# Mutational analysis of a minibinder against a DUF6878 domain-containing protein

Target, a DUF6878 domain-containing protein from Sphingomonadaceae (possibly a single domain of it): MSDTATAAPPAAGSAFDACKQAFFPILAAHGIARVTIGYNGEGDEGQVNDVAAFDDAGDQVDLPAVDCERHQLGFDGTIASDVTDLASALDSFATEALCALYMGWEDNAGSCGELEILTAPRTVTLTHNWRIETFDTTVSEL

Starting minibinder, 63 residues: MTEEQRRGARALLREVRREGESLPREKASLAYIFVKRYLRNVGDAFTEEAAEEFRQKLLEFIQ

Structure prediction before any mutation:
């Protein structure tokens, strides 16, 4: 059984790479070792909005109030680019990545998870948890 | 977001996912990304009129 069914569309990969090229130097320059971006969704609703940053000691710190390039694949197949604040750029990046990898993450029972950005190794990983509904069935004879 | 706006946004999202069932996976995934981006960007400014303009653009992409 193949487990490669959740791959992001290749056309979006260049936009993700451009985003990473933009935010990693900024994170490094401001001493941010780790960023986490949480999400939670169900019932066809959900949000990606729990951005947290940490220094090398593991202490939570504020994201700097600085500009960051944002890159997104457009309808015409080209990358659309603008500049926004770092937090918004990271939030947009996480939202786009989540949607690319896990279409329908907010459906029905939904899912929750966390995108982790590690500055030194320049890695981005997504830990995704689909919710599974089960039934605790009891049968009684009258 | 008002309940009417929320219903409209959910209806748009469900329509895109239904249309995506007949598309190649990459195209379906891109269509989903585009509608989620739209809904996130518009937020509380959602209207059915503006959403119709987006829907026409998406249909052109799907074709």
């Amino acid at each position: 059984m193949s487990d490669t069914a959740t791959a992001a569309p290749p056309a979006a990969g260049s936009a993700f790479d451009a985003c990473k090229q933009a935010f990693f130097p900024i994170l490094a320059a401001h001493g941010i070792a780790r960023v986490t971006i949480g999400y939670n969704g169900e019932g066809d609703e959900g949000q990606v909005n729990d951005v947290a940053a940490f220094d090398d000691a593991g202490d939570q710190v504020d994201l700097p109030a600085v500009d960051c390039e944002r890159h997104q694949l457009g309808f015409d197949g080209t990358i659309a680019s603008d500049v926004t604040d770092l937090a918004s750029a990271l939030d947009s990046f996480a939202t786009e990545a989540l949607c690319a990898l896990y279409m329908g993450w907010e459906d029905n029972a939904g899912s929750c998870g966390e995108l982790e950005i590690l500055t030194a190794p320049r890695t981005v990983t997504l830990t995704h948890n689909w919710r599974i509904e089960t039934f605790d069935t009891t049968v009684s004879e009258l | 977001m008002t309940e009417e706006q929320r219903r409209g946004a959910r209806a748009l999202l469900r329509e895109v996912r239904r249309e995506g069932e007949s598309l190649p996976r990459e195209k379906a995934s891109l269509a989903y990304i585009f509608v989620k981006r739209y809904l996130r960007n518009v937020g509380d400014a959602f209207t059915e009129e503006a959403a119709e303009e987006f829907r026409q653009k998406l249909l052109e992409f799907i074709q």

All structures and effects on binding described here are computed predictions, not measurements.

The site combines acidic side chains with exposed nonpolar surface. In the starting model, arginines on binder helix 1 pair with target Asp44, Glu45 and Asp107. Helix 2 lies across the target region from Asp91 to Glu106, and also reaches Pro9 and the segment from Gln72 to Phe75. Helix 3 rests against target Phe75. Each design is made from, and compared with, the best design so far, called the template.

## 1. F34Q

F34Q, in helix 2, ranks lower than the starting design, which remains the template. Binder Phe34 lies against target Gly74 and Phe75, where a strand runs into a loop. Glutamine replaces the ring with a polar amide, and in this background the lost nonpolar packing may matter. The mutant cannot be placed reliably on the target, so its contacts are unknown.

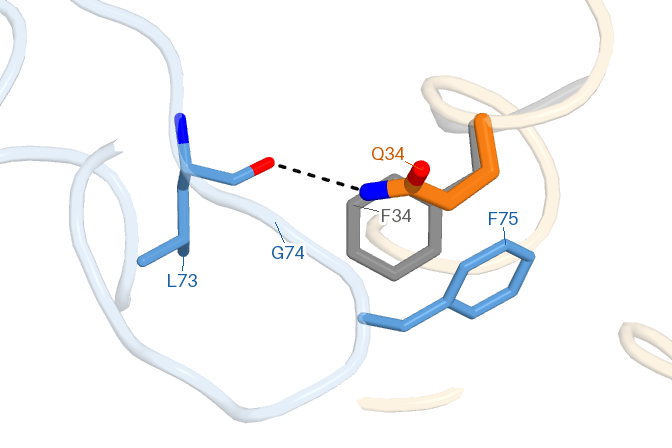
F34Q beside target Leu73, Gly74 and Phe75, with the old side chain in gray, the new one in orange and target residues in blue. Dashes in these pictures mark polar contacts in a single prediction; the discussion ignores those that don't recur across predictions.

## 2. R37T

Predicted binding is weaker with R37T, in helix 2, and the mutation is dropped. Binder Arg37 rests on target Gln72, hydrogen-bonds to the Leu73 backbone and forms a salt bridge with Glu96, linking a strand to a helix. Threonine is uncharged and probably too short to span that gap, although the modelled complex is too uncertain to confirm this.

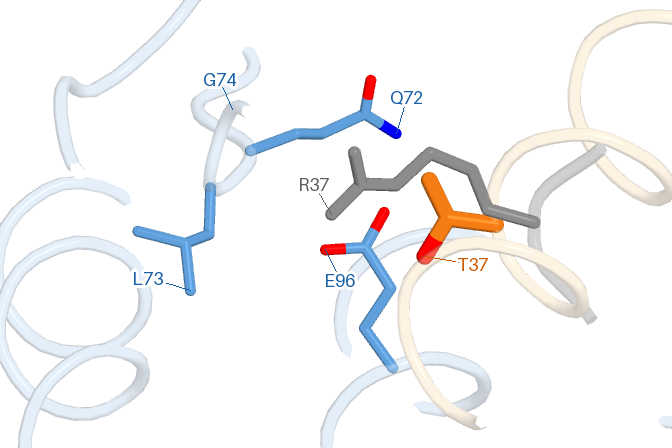
R37T with target Gln72, Leu73, Gly74 and Glu96.

## 3. R17Q, S29T, I33A and F34I

The design combining R17Q in helix 1 with S29T, I33A and F34I in helix 2 ranks far lower, and none of these is kept. In the template, binder Arg17 pairs with target Asp107, and Ser29 touches target Pro9. Binder Ile33 covers target Pro9, Cys99 and Ala100, while Phe34 meets target Gly74 and Phe75. The mutations remove a charge and reduce nonpolar surface, and no dependable binding geometry emerges. The loss cannot be assigned to any one of them.

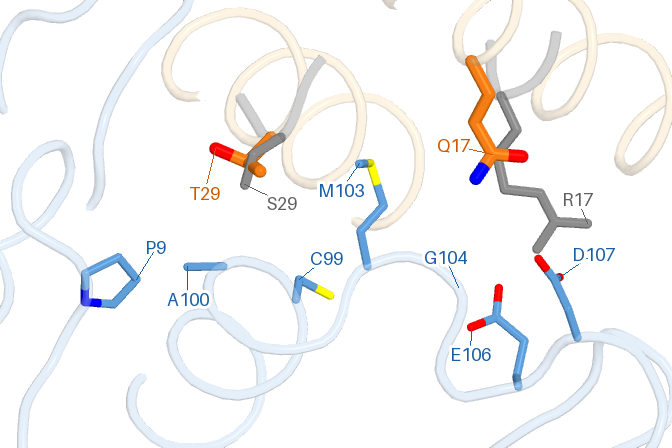
R17Q and S29T with target Pro9, Cys99, Ala100, Met103, Gly104, Glu106 and Asp107.

## 4. Y32W, R37L, F54Y and K57V

Y32W and R37L in helix 2, together with F54Y and K57V in helix 3, underperform by a wide margin in silico, leaving the template unchanged. Binder Tyr32 normally sits against target Cys99 and the loop that follows, and binder Phe54 and Lys57 contact target Phe75. Leucine at binder position 37 cannot reproduce the arginine's bonds to target Leu73 and Glu96. That is a plausible contributor, but the mutations are not separated here and their new contacts are unresolved.

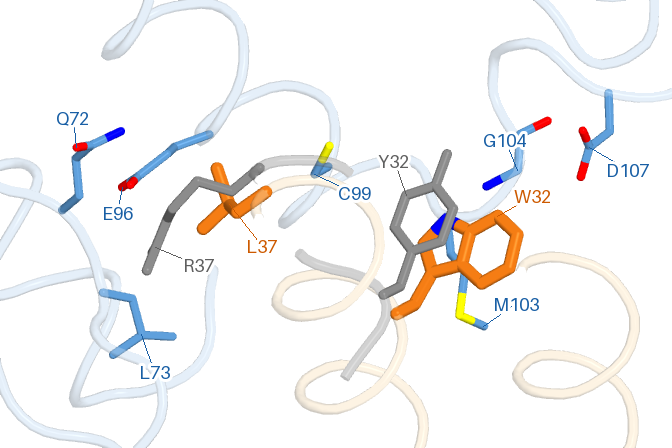
Y32W and R37L with target Gln72, Leu73, Glu96, Cys99, Met103, Gly104 and Asp107.

## 5. Y32W

On its own, Y32W is predicted to be harmful and is not adopted. Binder Tyr32 nestles against target Cys99, Met103 and Gly104, with hydrogen bonds to the Gly104 backbone and to Glu106. Tryptophan is bulkier and lacks the hydroxyl, which suggests that this loop needs more than an aromatic ring. The prediction gives no trustworthy placement for the mutant.

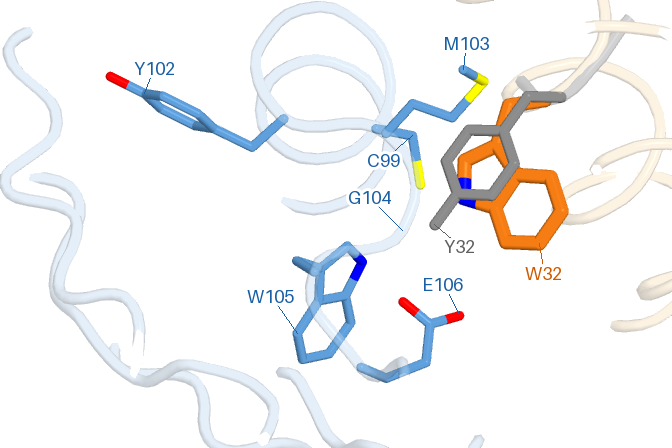
Y32W with target Cys99 and the loop from Tyr102 to Glu106.

## 6. L30R

L30R, in helix 2, ranks about level with the template and is not carried forward. Binder Leu30 contacts target Pro9, whereas the arginine lies on target Leu73 and hydrogen-bonds to the backbone of Gly74 and Phe75. Elsewhere, binder Leu13 gains contact with target Glu106, and binder Tyr32 gains a hydrogen bond to target Trp105. Binder Glu26 and Phe54 lose their packing on target Pro9 and Phe75, respectively. The gains and losses may cancel.

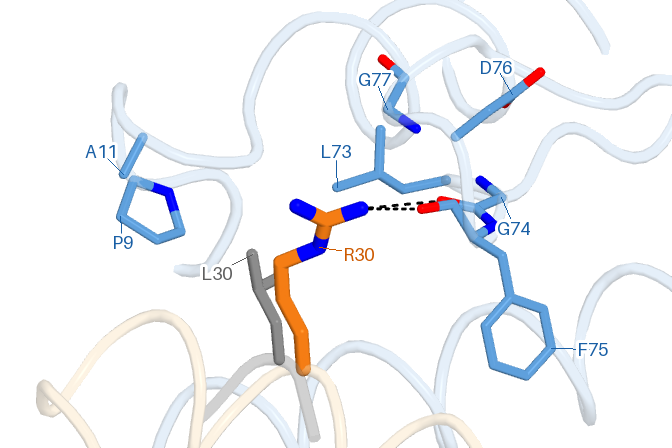
L30R with target Pro9, Ala11 and the segment from Leu73 to Gly77.

## 7. R37G

Predicted affinity is lower with R37G, so the template keeps its arginine. Glycine removes the side chain that joins target Gln72, Leu73 and Glu96, and it may also loosen helix 2. As with threonine, the binder's position becomes uncertain. Both results point to a need for length and positive charge here.

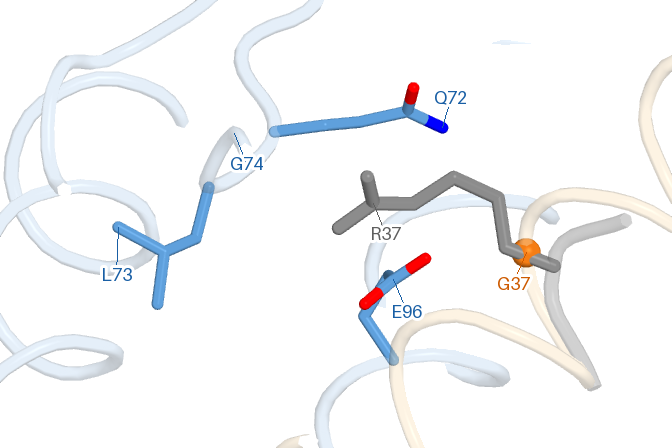
R37G with target Gln72, Leu73, Gly74 and Glu96.

## 8. R6Q

R6Q, early in helix 1, is predicted to be harmless, but brings no clear gain and is not retained. Binder Arg6 forms a salt bridge with target Glu45, while the glutamine makes no persistent contact. Binder Arg10 pairs with the same glutamate in the template, which may make Arg6 dispensable.

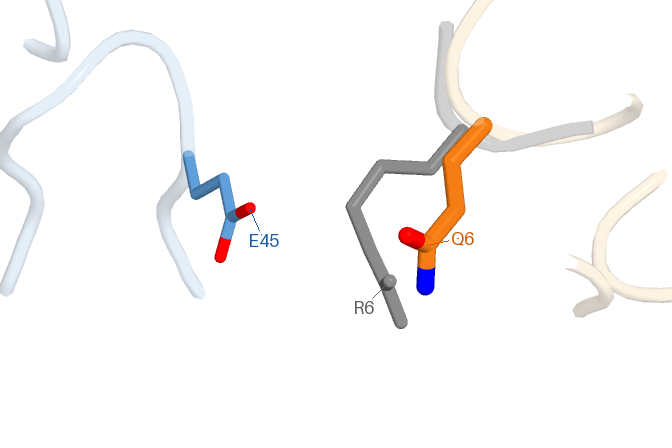
R6Q with target Glu45.

## 9. K57R

K57R, in helix 3, leaves predicted binding essentially unchanged, and the template keeps lysine. Both side chains lean on target Phe75. Each has a long aliphatic stem ending in a positive charge, so they probably offer the ring much the same surface.

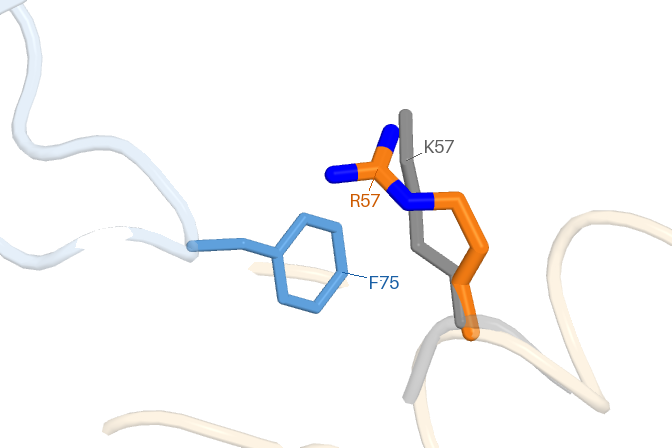
K57R with target Phe75.

## 10. K36F

K36F, in helix 2, ranks higher and becomes the new template. Binder Lys36 touches target Cys99 and forms a salt bridge with Glu106. Phenylalanine gives up the charge pair and packs against target Cys99, Trp105 and Glu106. Helix 1 also gains packing, with binder Leu13 on target Asp44 and Glu106, and binder Arg14 on target Asp44. An aromatic ring beside the target's cysteine and tryptophan appears to be worth more than the salt bridge, even on this acidic surface.

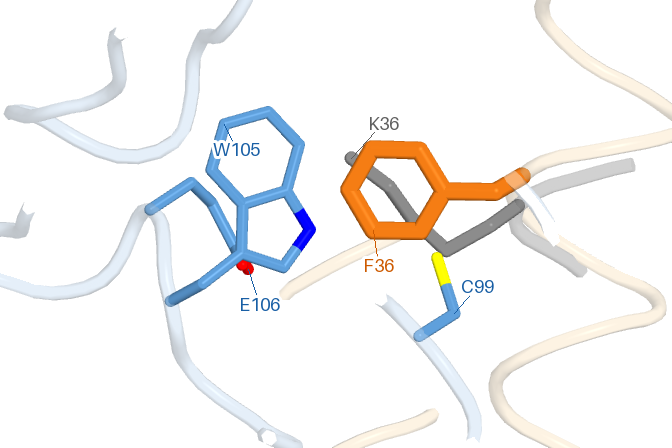
K36F with target Cys99, Trp105 and Glu106.

## 11. F34Q

Made on the template carrying K36F, F34Q outperforms it in silico and is carried forward. Binder Phe34 packs against target Gly74 and Phe75. The glutamine keeps the Phe75 contact and adds a hydrogen bond to the backbone of target Leu73. Binder Arg40 also gains packing on target Asp91, while binder Leu13 loses contact with target Asp44.

The same mutation ranks lower in design 1, and the only sequence difference is at binder position 36. One interpretation is that Phe36 anchors helix 2 well enough for an amide to exploit the backbone of the target strand.

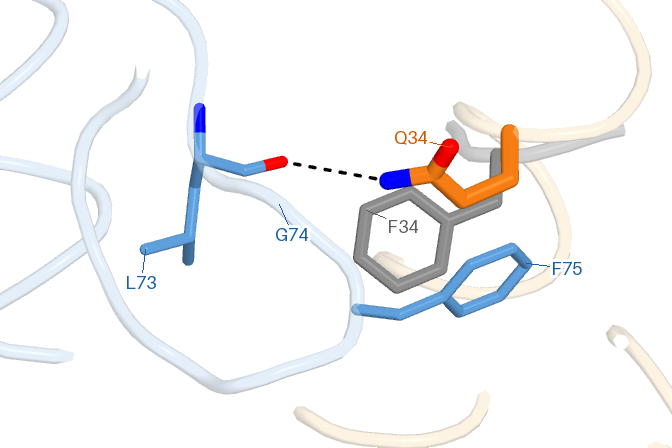
F34Q with target Leu73, Gly74 and Phe75.

## 12. A50K

Predicted binding is much weaker with A50K, in helix 3, and the mutation is discarded. Neither alanine nor lysine makes a lasting contact with the target, so the contacts do not explain the result. An effect on the binder's own helix packing is possible.

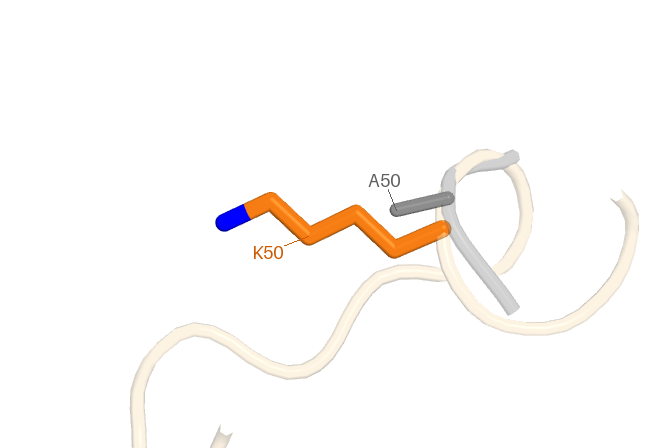
A50K, with no target residue close enough to be drawn.

## 13. R17I

R17I, in helix 1, ranks far below the template and is not kept. In this template, binder Arg17 forms salt bridges with target Asp44, Glu106 and Asp107, and also packs against Asp107. Isoleucine only grazes target Met103, Gly104, Glu106 and Asp107.

Binder Arg14 picks up a salt bridge to target Asp107, and binder Arg40 a hydrogen bond to target Thr95. Meanwhile, target Glu45 loses its salt bridge from binder Arg6 and its packing from binder Arg10, and binder Tyr32 no longer packs against target Glu106. The likely cost is the removal of a positive charge between two acidic loops.

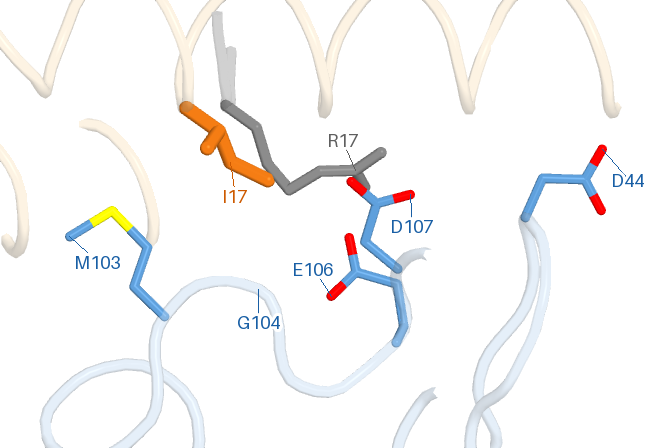
R17I with target Asp44, Met103, Gly104, Glu106 and Asp107.

## 14. R17N

R17N is predicted to be strongly harmful, and the arginine stays. Asparagine hydrogen-bonds to target Glu106 but replaces none of the salt bridges to Asp44, Glu106 and Asp107. Since both polar and nonpolar substitutes fare poorly, the acidic cluster seems to need the charge and reach of arginine. R17Q may have contributed similarly in design 3.

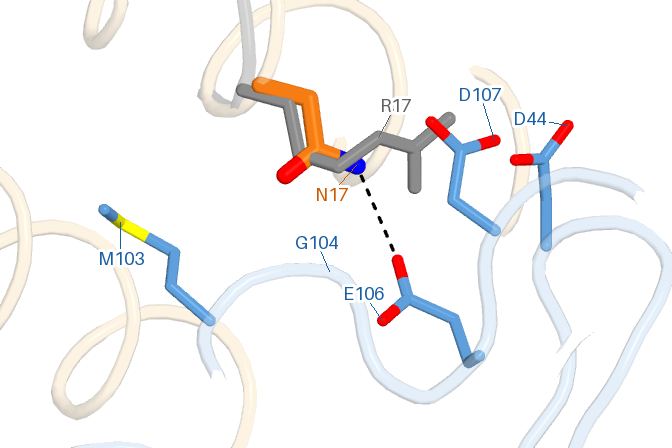
R17N with target Asp44, Met103, Gly104, Glu106 and Asp107.

## 15. R40K

Predicted affinity is higher with R40K, in helix 2, which joins the template. Binder Arg40 lies against target Asp91 and forms a salt bridge with it. Lysine preserves the salt bridge, packs against target Thr95 and hydrogen-bonds to the backbone of target Val48. Its compact amino group may fit between the target's helix and strand better than a broad guanidinium group does.

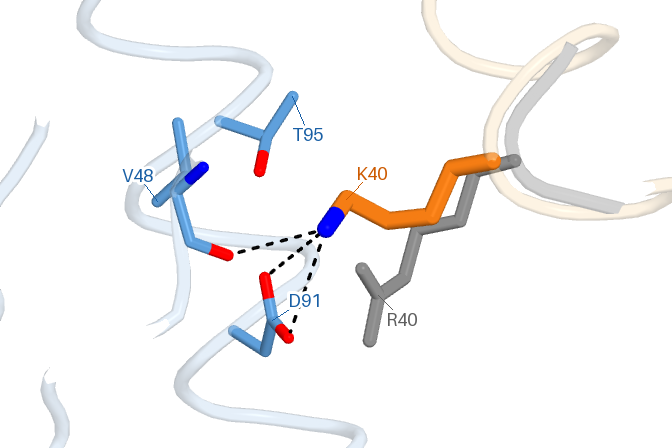
R40K with target Val48, Asp91 and Thr95.

## 16. G20I, E21R, V35A and Y38F

Together, G20I and E21R in helix 1 and V35A and Y38F in helix 2 are predicted to be helpful, and all are adopted. None of the original residues contacts the target consistently. Among the replacements, only binder Ile20 brushes target Met103, so direct contacts explain little. Replacing glycine could steady helix 1, and the charge reversal could suit the acidic site, but no single mutation can be credited.

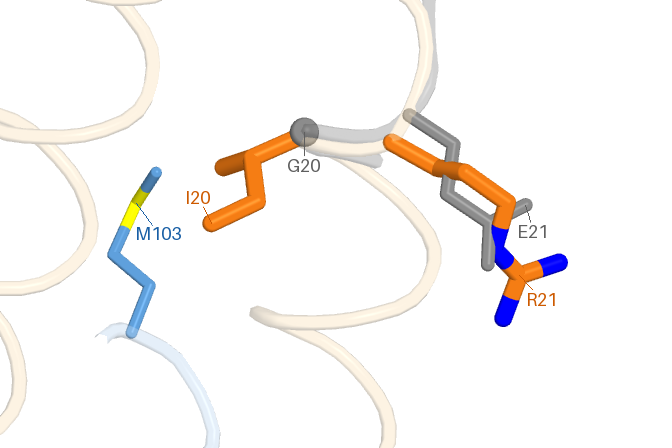
G20I and E21R with target Met103.

## Final design

Design 16 is the best overall and ranks far higher than the start, with a confidently predicted interface. It carries G20I, E21R, F34Q, V35A, K36F, Y38F and R40K.

Final sequence: MTEEQRRGARALLREVRREIRSLPREKASLAYIQAFRFLKNVGDAFTEEAAEEFRQKLLEFIQ

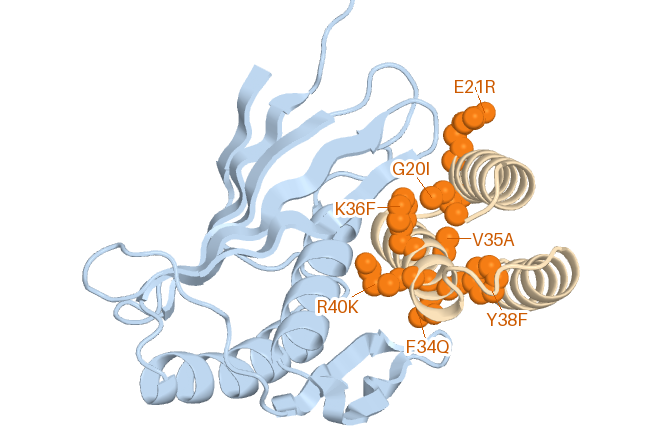
The final complex, with the target in pale blue, the binder in pale orange and the side chains that differ from the start as orange spheres.

## What the target wants from a binder

The predictions favor a helix 2 that covers target Cys99 and the following loop with aromatic rings: tyrosine at position 32, which also makes hydrogen bonds, and phenylalanine at 36. Binder Ile33 adds nonpolar packing alongside, although it is never mutated alone. With Phe36 present, glutamine is preferred at 34, where it bonds to the target backbone. On helix 3, Phe54, Phe61 and either lysine or arginine at 57 cover target Phe75.

Around this center, the predictions favor long, positive side chains: arginine at 17 for target Asp44, Glu106 and Asp107, arginine at 37 for target Glu96 and the Leu73 backbone, and lysine at 40 for target Asp91. Binder Arg10 and Arg14 extend this pairing to target Glu45 and Asp44. Not every salt bridge is needed, since those from binder positions 6 and 36 can be given up.

The predictions argue against shorter, neutral residues at binder positions 17 and 37, tryptophan at 32, glutamine at 34 while 36 is still lysine, and lysine at 50.